Substitutions in a minibinder directed at a Lactobacillaceae helix-turn-helix regulator

The target is a helix-turn-helix transcriptional regulator from Lactobacillaceae, or possibly one domain of it. The site is a mostly helical surface where charged and polar side chains lie alongside hydrophobic ones.

Target sequence: MSLKEIRKQRGITQLNLVDMLYEDKYIISATVISNFEHGKSIEIDTINRIAKVLNVPVEELYTDEIRASNSK

Starting binder, 94 residues: SRVDVKLLQIIFNISEEDARKIVEAFPGFIPDDVKDELVEAIKKGNLAGVERIMRHLHRDAKLLGFKYKLVEASPEVAEKLKEVLEKEYGAKFN

A model of the two together, with the target as the first chain:
């Protein structure tokens, strides 16, 4: 799966995720999330914190969809 | 983007030049997912939702060193945002 797929399955918008991170004392902009979902790199501290607040393994946040060849 | 500049002019009540400085320093300052949330809040007449989104963008701007005041999320502000989203982003409102 991917971050985008996981959050959409849970009905979580990018701003909802920003709020969840803020509740965990971690401040980022929605731009950081958007960039990652569009295939840009992400800081290790940020991806680890996203994994924590979503309660998923970090590897689930990365996807074959970044490669575009394996979507569905 | 031109959409982001116009939205920021409304949200912070600032000049086109000042809004452009934000967008030029930080491309993608307002992600499409956020614009889509804003469209949805306006469609539903959810002024609290509009305010929440504007507060997020205000915090993001402050983190980047832009210390503008946030306007009140009034029906008038929501109507101005709606017009920009229709004309520049292609949003459809009923």
């Amino acid at each position: 799966m991917s971050l985008k797929e996981i959050r959409k399955q849970r009905g979580i918008t990018q701003l909802n995720l920003v709020d969840m991170l803020y509740e965990d004392k971690y401040i980022i902009s929605a731009t950081v999330i958007s960039n990652f979902e569009h295939g840009k790199s992400i800081e290790i501290d940020t991806i680890n914190r996203i994994a924590k607040v979503l309660n998923v393994p970090v590897e689930e946040l990365y996807t074959d969809e970044i490669r575009a060849s394996n979507s569905k | 983007s031109r959409v982001d500049v116009k939205l920021l002019q409304i949200i912070f009540n600032i000049s086109e030049e000042d809004a452009r400085k934000i967008v030029e320093a930080f491309p993608g300052f307002i992600p499409d997912d956020v614009k889509d949330e804003l469209v949805e809040a306006i469609k539903k007449g959810n002024l609290a939702g509009v305010e929440r989104i504007m507060r997020h963008l205000h915090r993001d701007a402050k983190l980047l060193g832009f210390k503008y005041k946030l306007v009140e999320a009034s029906p008038e502000v929501a109507e101005k945002l709606k017009e920009v989203l229709e004309k520049e982003y292609g949003a459809k409102f009923n």

The binder meets this site with its third and fourth helices and the loop preceding the third. All structures and binding changes described here are computed, not measured. Each mutant is made from and compared with the template, the best design so far.

The first mutant is V34Q+R52E. Binder Val34 packs against target Leu15, and binder Arg52 forms a salt bridge with target Asp19. The predicted outcome is a large loss of binding. No reliable complex emerges. Facing an aspartate with another acid and making a hydrophobic contact polar could both contribute.

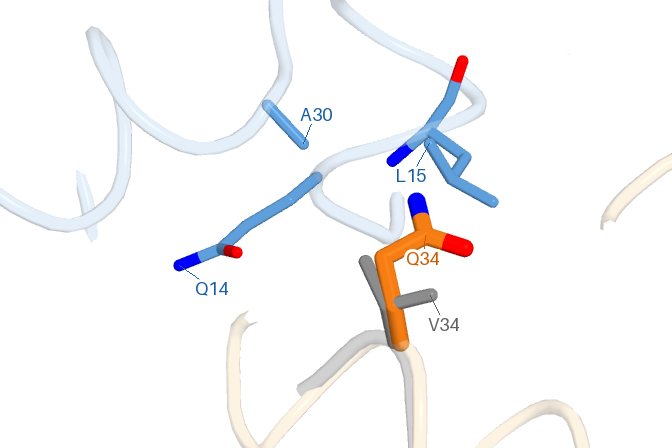
V34Q laid onto the template's pose near target Gln14, Leu15 and Ala30, with the old side chain gray, the new one orange and target residues blue. In every panel, a dashed line is a polar contact in that particular model; a bond that most other predictions lack is treated as absent in the text.

P31A replaces a loop proline that rests on target Ala30 and Ser34. According to the prediction, this mutant binds far worse than the template. Its placement is uncertain; alanine may be too small to fill the space against the target.

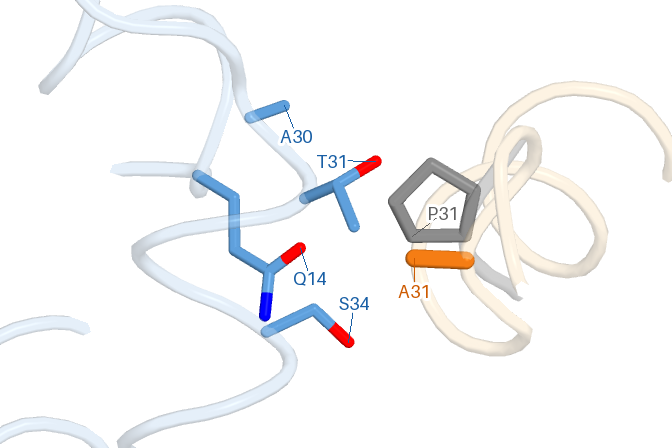
P31A beside target Gln14, Ala30, Thr31 and Ser34.

E37D+R52E reverses the charge facing target Asp19 and shortens binder Glu37, which hydrogen-bonds to target Thr13 and packs on Thr13 and Leu15. With both in place, predicted binding is much weaker. No dependable pose results. Repulsion at position 52, shared with the first mutant, is a plausible cause.

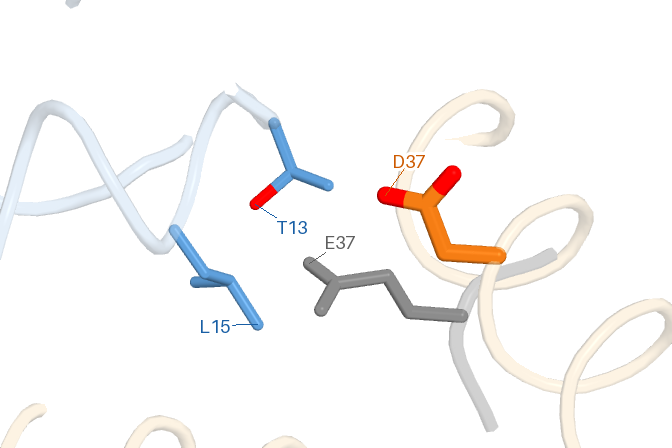
E37D beside target Thr13 and Leu15.

E37Y alone puts an aromatic ring in place of the glutamate lying on target Thr13 and Leu15. As a result, computed affinity decreases. Tyr37 packs on target Thr13, Gln14 and Leu15 and hydrogen-bonds to Arg7 and the Gln14 backbone, but not to Thr13. Binder Asp33 gains hydrogen bonds yet loses its salt bridge to target Arg7, and the binder loop shifts. The ring seems to disturb more than it adds.

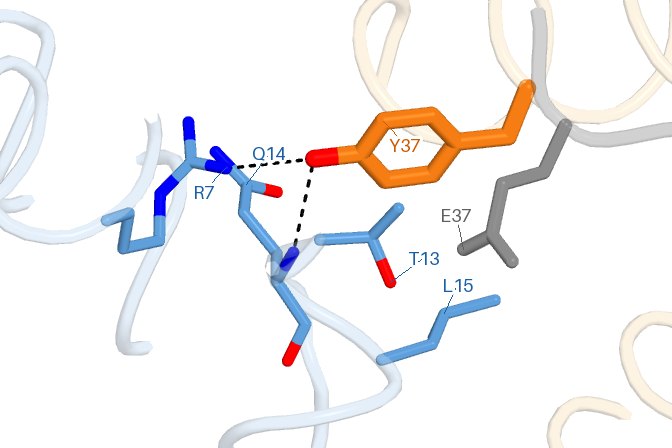
E37Y beside target Arg7, Thr13, Gln14 and Leu15.

G28N+P31T changes the loop, where the backbone of binder Gly28 hydrogen-bonds to target Thr31 and binder Pro31 rests on target Ala30 and Ser34. The predicted outcome is a gain in binding, and this mutant becomes the template. Asn28 keeps the backbone bond and adds hydrogen bonds to target Ser34 and Asn35. Binder Thr31 preserves the packing and hydrogen-bonds to target Gln14. Compact polar side chains appear to suit this polar patch, though credit cannot be divided.

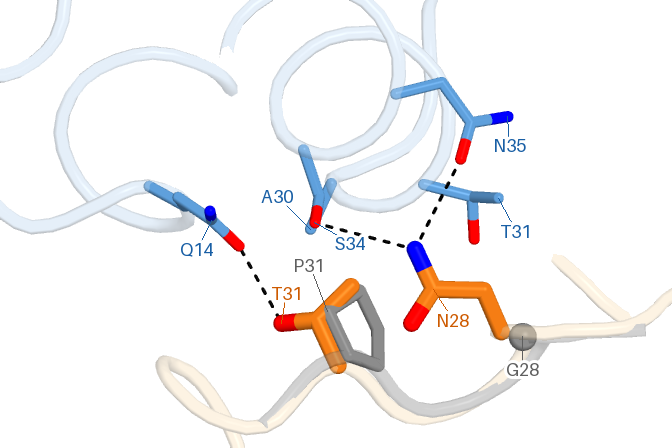
P31T and G28N beside target Gln14, Ala30, Thr31, Ser34 and Asn35.

E37S+D60E trims the glutamate on target Thr13 and Leu15 and lengthens binder Asp60, which packs on target Ser29. According to the prediction, this mutant binds far worse. The complex cannot be placed reliably. Serine may cover too little of Leu15, or glutamate may crowd position 60.

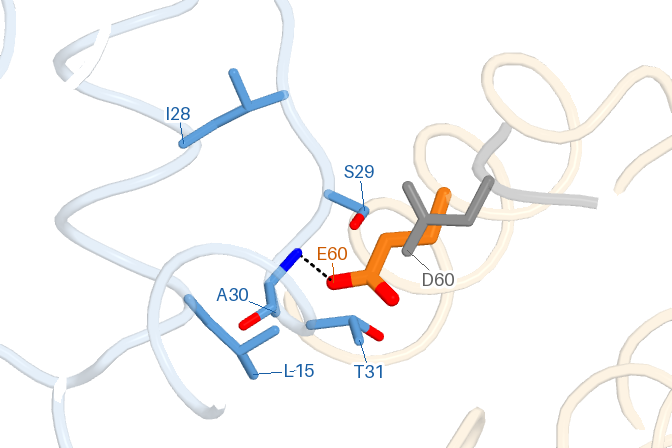
D60E beside target Leu15, Ile28, Ser29, Ala30 and Thr31.

E37D+R59Y shortens the same glutamate and replaces binder Arg59, which here only grazes target Val18 and Tyr22. With these in place, modelled binding is much weaker. No trustworthy pose is found, and the modest contacts of Arg59 do little to explain why.

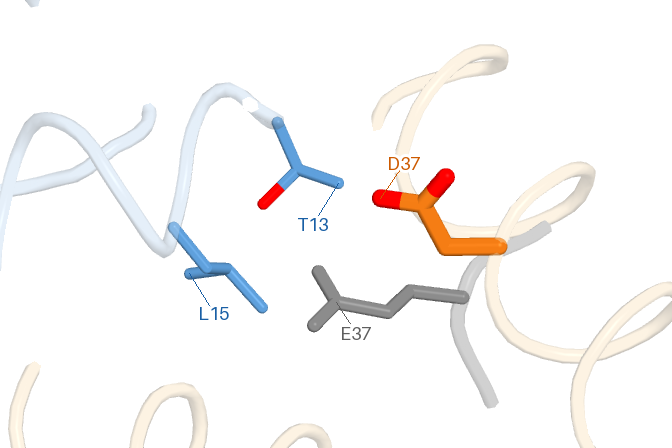
E37D beside target Thr13 and Leu15.

D32E+K80E alters binder residues in the third and fifth helices, neither in steady contact with the target. As a result, predicted affinity increases, and both substitutions join the template. The new glutamates also make no lasting contact, so the interface does not explain the gain.

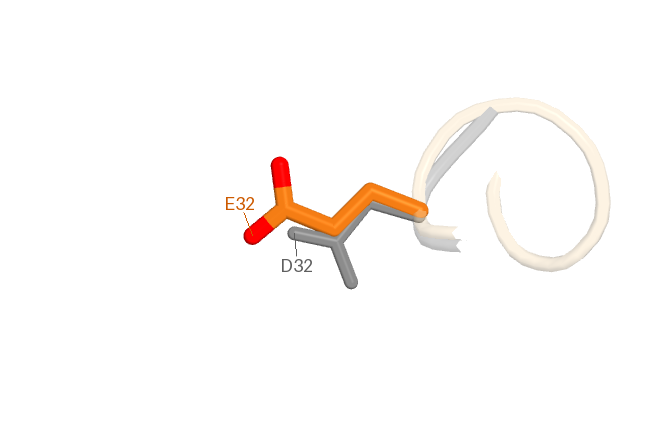
D32E, with no target residue close enough to draw.

D33E+E37D lengthens binder Asp33, which pairs with target Arg7, packs on Gln14 and hydrogen-bonds to its backbone, while shortening Glu37 over target Thr13 and Leu15. The predicted outcome is no real change in binding, and the template stays. Glu33 keeps the aspartate's contacts, whereas Asp37 only brushes its neighbors. Aspartate at 37 is thus tolerable in this setting, which suggests that its partner substitutions mattered in the earlier losses.

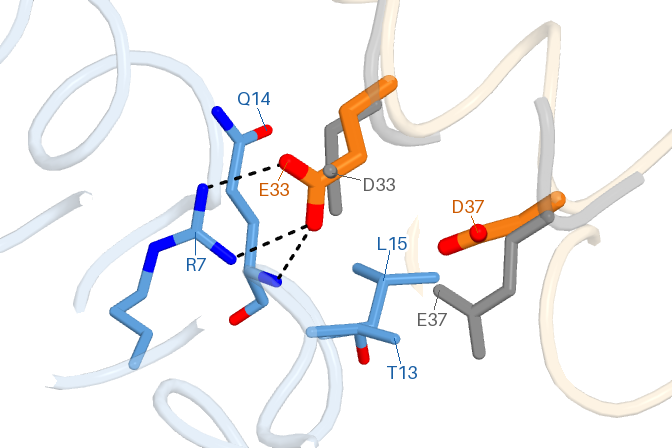
D33E and E37D beside target Arg7, Thr13, Gln14 and Leu15.

D33E+R59G lengthens the acid at target Arg7 and removes the side chain of binder Arg59, now resting on target Tyr22. According to the prediction, this mutant binds worse. Glu33 extends its salt bridging to target Lys8, but Gly59 makes no steady contact and binder Ile53 leaves target Leu15. Glycine, a poor helix former, may loosen the fourth helix.

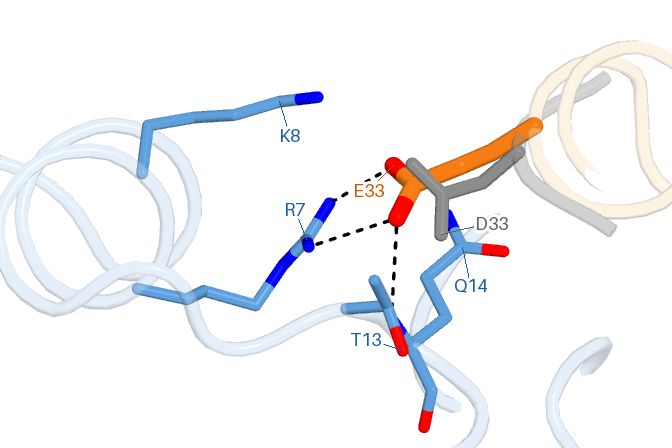
D33E beside target Arg7, Lys8, Thr13 and Gln14.

E37M+R52L puts hydrophobic residues in place of the glutamate bonded to target Thr13 and the arginine paired with target Asp19. With both in place, predicted binding is much weaker. No convincing pose remains, perhaps because neither replacement can supply those polar interactions.

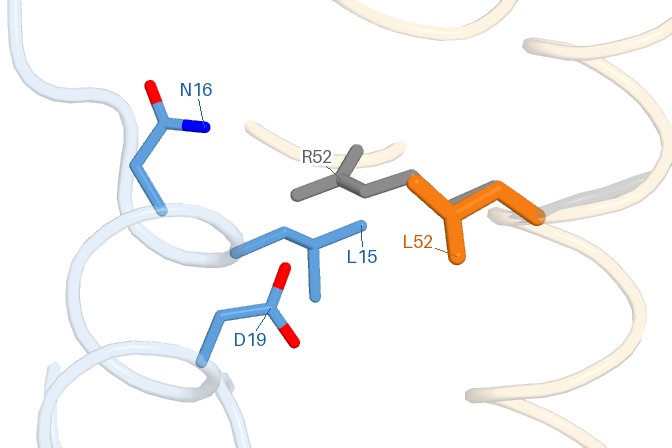
R52L laid onto the template's pose near target Leu15, Asn16 and Asp19.

N28Y+I53E replaces binder Asn28, bonded to target Thr31, Ser34 and Asn35, and binder Ile53, which packs on target Leu15. As a result, computed affinity falls sharply. The binding mode is unresolved. A bulky ring may disrupt the loop's hydrogen bonds, and a charge beside leucine is probably costly.

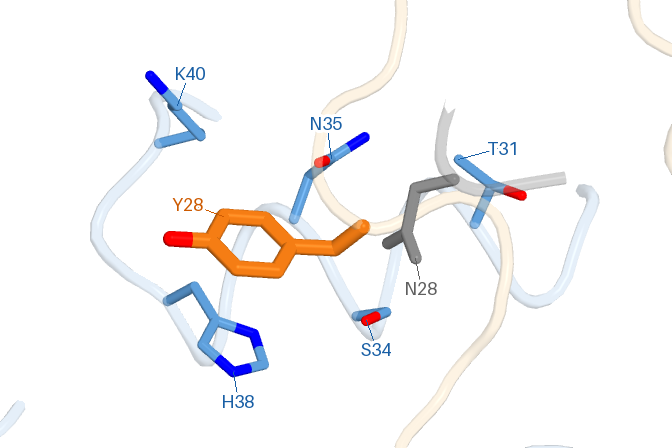
N28Y beside target Thr31, Ser34, Asn35, His38 and Lys40.

F29E+D60E changes binder Phe29, whose backbone hydrogen-bonds to target Thr31, and the aspartate on target Ser29. The predicted outcome is a large loss of binding, with no reliable pose. The phenyl ring may support the loop, but D60E also appeared in an earlier loss.

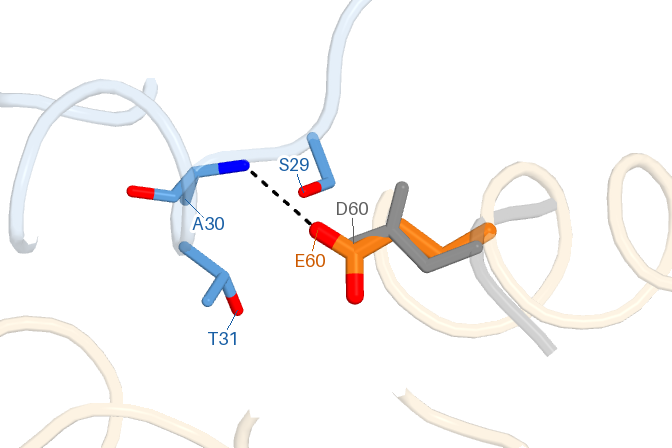
D60E beside target Ser29, Ala30 and Thr31.

F29A+E37Y shrinks that phenylalanine, backbone-bonded to target Thr31, and replaces the glutamate on target Thr13 and Leu15. According to the prediction, this mutant binds far worse, and its pose is uncertain. E37Y alone cost less, hinting that the Phe29 ring matters, although the template has since changed.

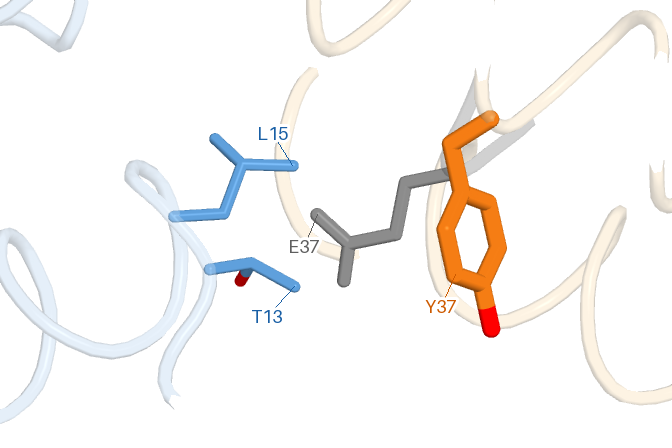
E37Y beside target Thr13 and Leu15.

D4E lengthens an acid in the binder's first helix that has no steady target contact. With it in place, predicted binding is much weaker. Glu4 likewise stays clear of the target. Binder Arg59 loses its packing on target Tyr22, but this hardly explains so large an effect.

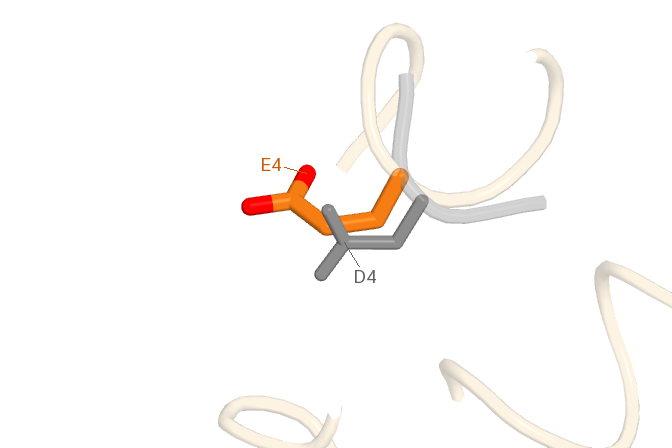
D4E, with no target residue close enough to draw.

V34A+R52L shrinks the valine on target Leu15 and replaces the arginine paired with target Asp19. As a result, modelled affinity drops steeply. Ala34 loses contact, and Leu52 packs on Leu15 with no salt bridge. The binder loop gives up hydrogen bonds to target Gln14, Thr31 and Ser34, while binder Asp33 gains bonds to Gln14 and Ser34. The new contacts apparently cannot replace the old.

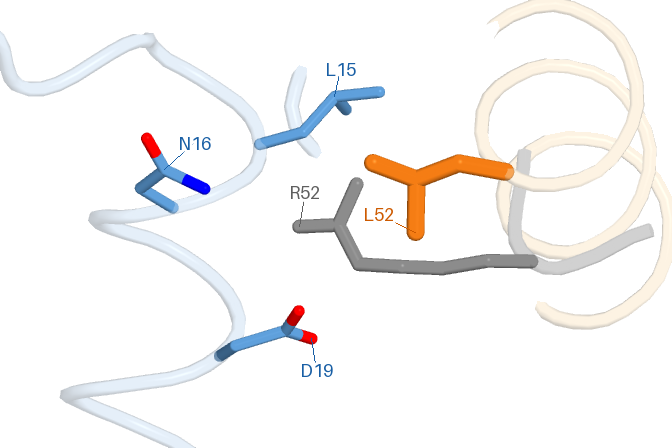
R52L beside target Leu15, Asn16 and Asp19.

F26E replaces a loop phenylalanine with no steady target contact. The predicted outcome is a gain in binding, and the substitution enters the template. Glu26 packs on target Thr31, so a flexible polar side chain may extend the loop's hold on this patch.

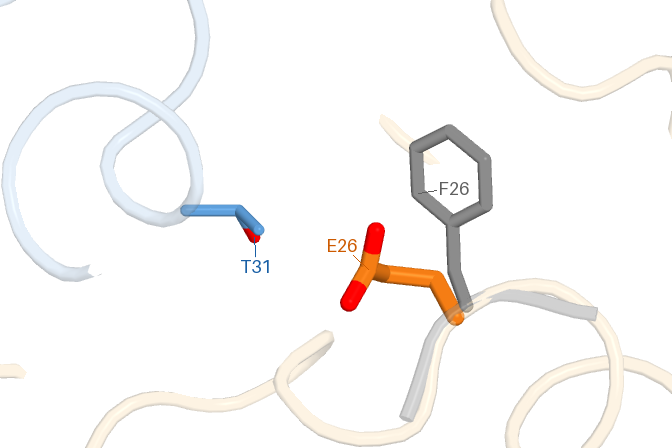
F26E beside target Thr31.

D60Q swaps the aspartate on target Ser29 for a longer, neutral amide. According to the prediction, this mutant binds worse. Gln60 keeps the packing and adds a hydrogen bond to target Thr31, so contacts alone do not explain the loss. Together with the D60E mutants, it suggests a preference for the shorter side chain.

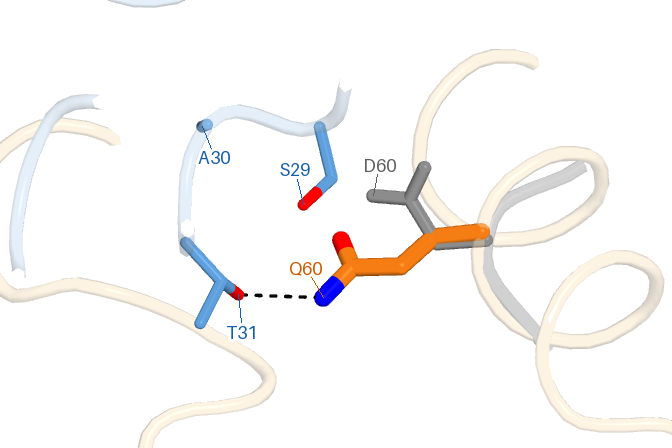
D60Q beside target Ser29, Ala30 and Thr31.

The best design overall carries F26E+G28N+P31T+D32E+K80E. It is predicted to bind far better than the starting binder, with a confidently modelled interface.

Final binder: SRVDVKLLQIIFNISEEDARKIVEAEPNFITEDVKDELVEAIKKGNLAGVERIMRHLHRDAKLLGFKYKLVEASPEVAEELKEVLEKEYGAKFN

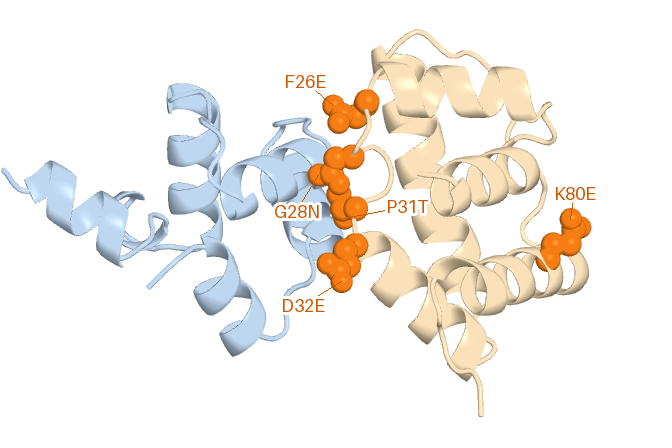
The final complex, with the target pale blue, the binder pale orange and side chains that differ from the start as orange spheres.

The predictions favor a binder that surrounds target Leu15 with Val34, Ile53, His56 and the stem of Glu37, and flanks this packing with complementary charges. Target Arg7 calls for an acid at binder position 33. Target Asp19 is met by binder Arg52 and His56; every mutant lacking that arginine fares much worse, though each carries a second substitution. Binder Glu37 supplies a hydrogen bond to target Thr13, Arg59 rests on target Tyr22, and the short Asp60 fits against target Ser29.

In the binder loop, the predictions favor Glu26 against target Thr31, and compact hydrogen-bonding residues, Asn28 and Thr31, toward target Gln14, Ser34 and Asn35, with Phe29 retained. They argue against alanine at binder position 31, tyrosine at 37 and longer side chains at 60 and, less directly, against an acid facing target Asp19 or smaller or more polar residues at 34 and 53. Away from the interface they favor keeping binder Asp4 and the Glu32 and Glu80 pair, for reasons the contacts do not reveal.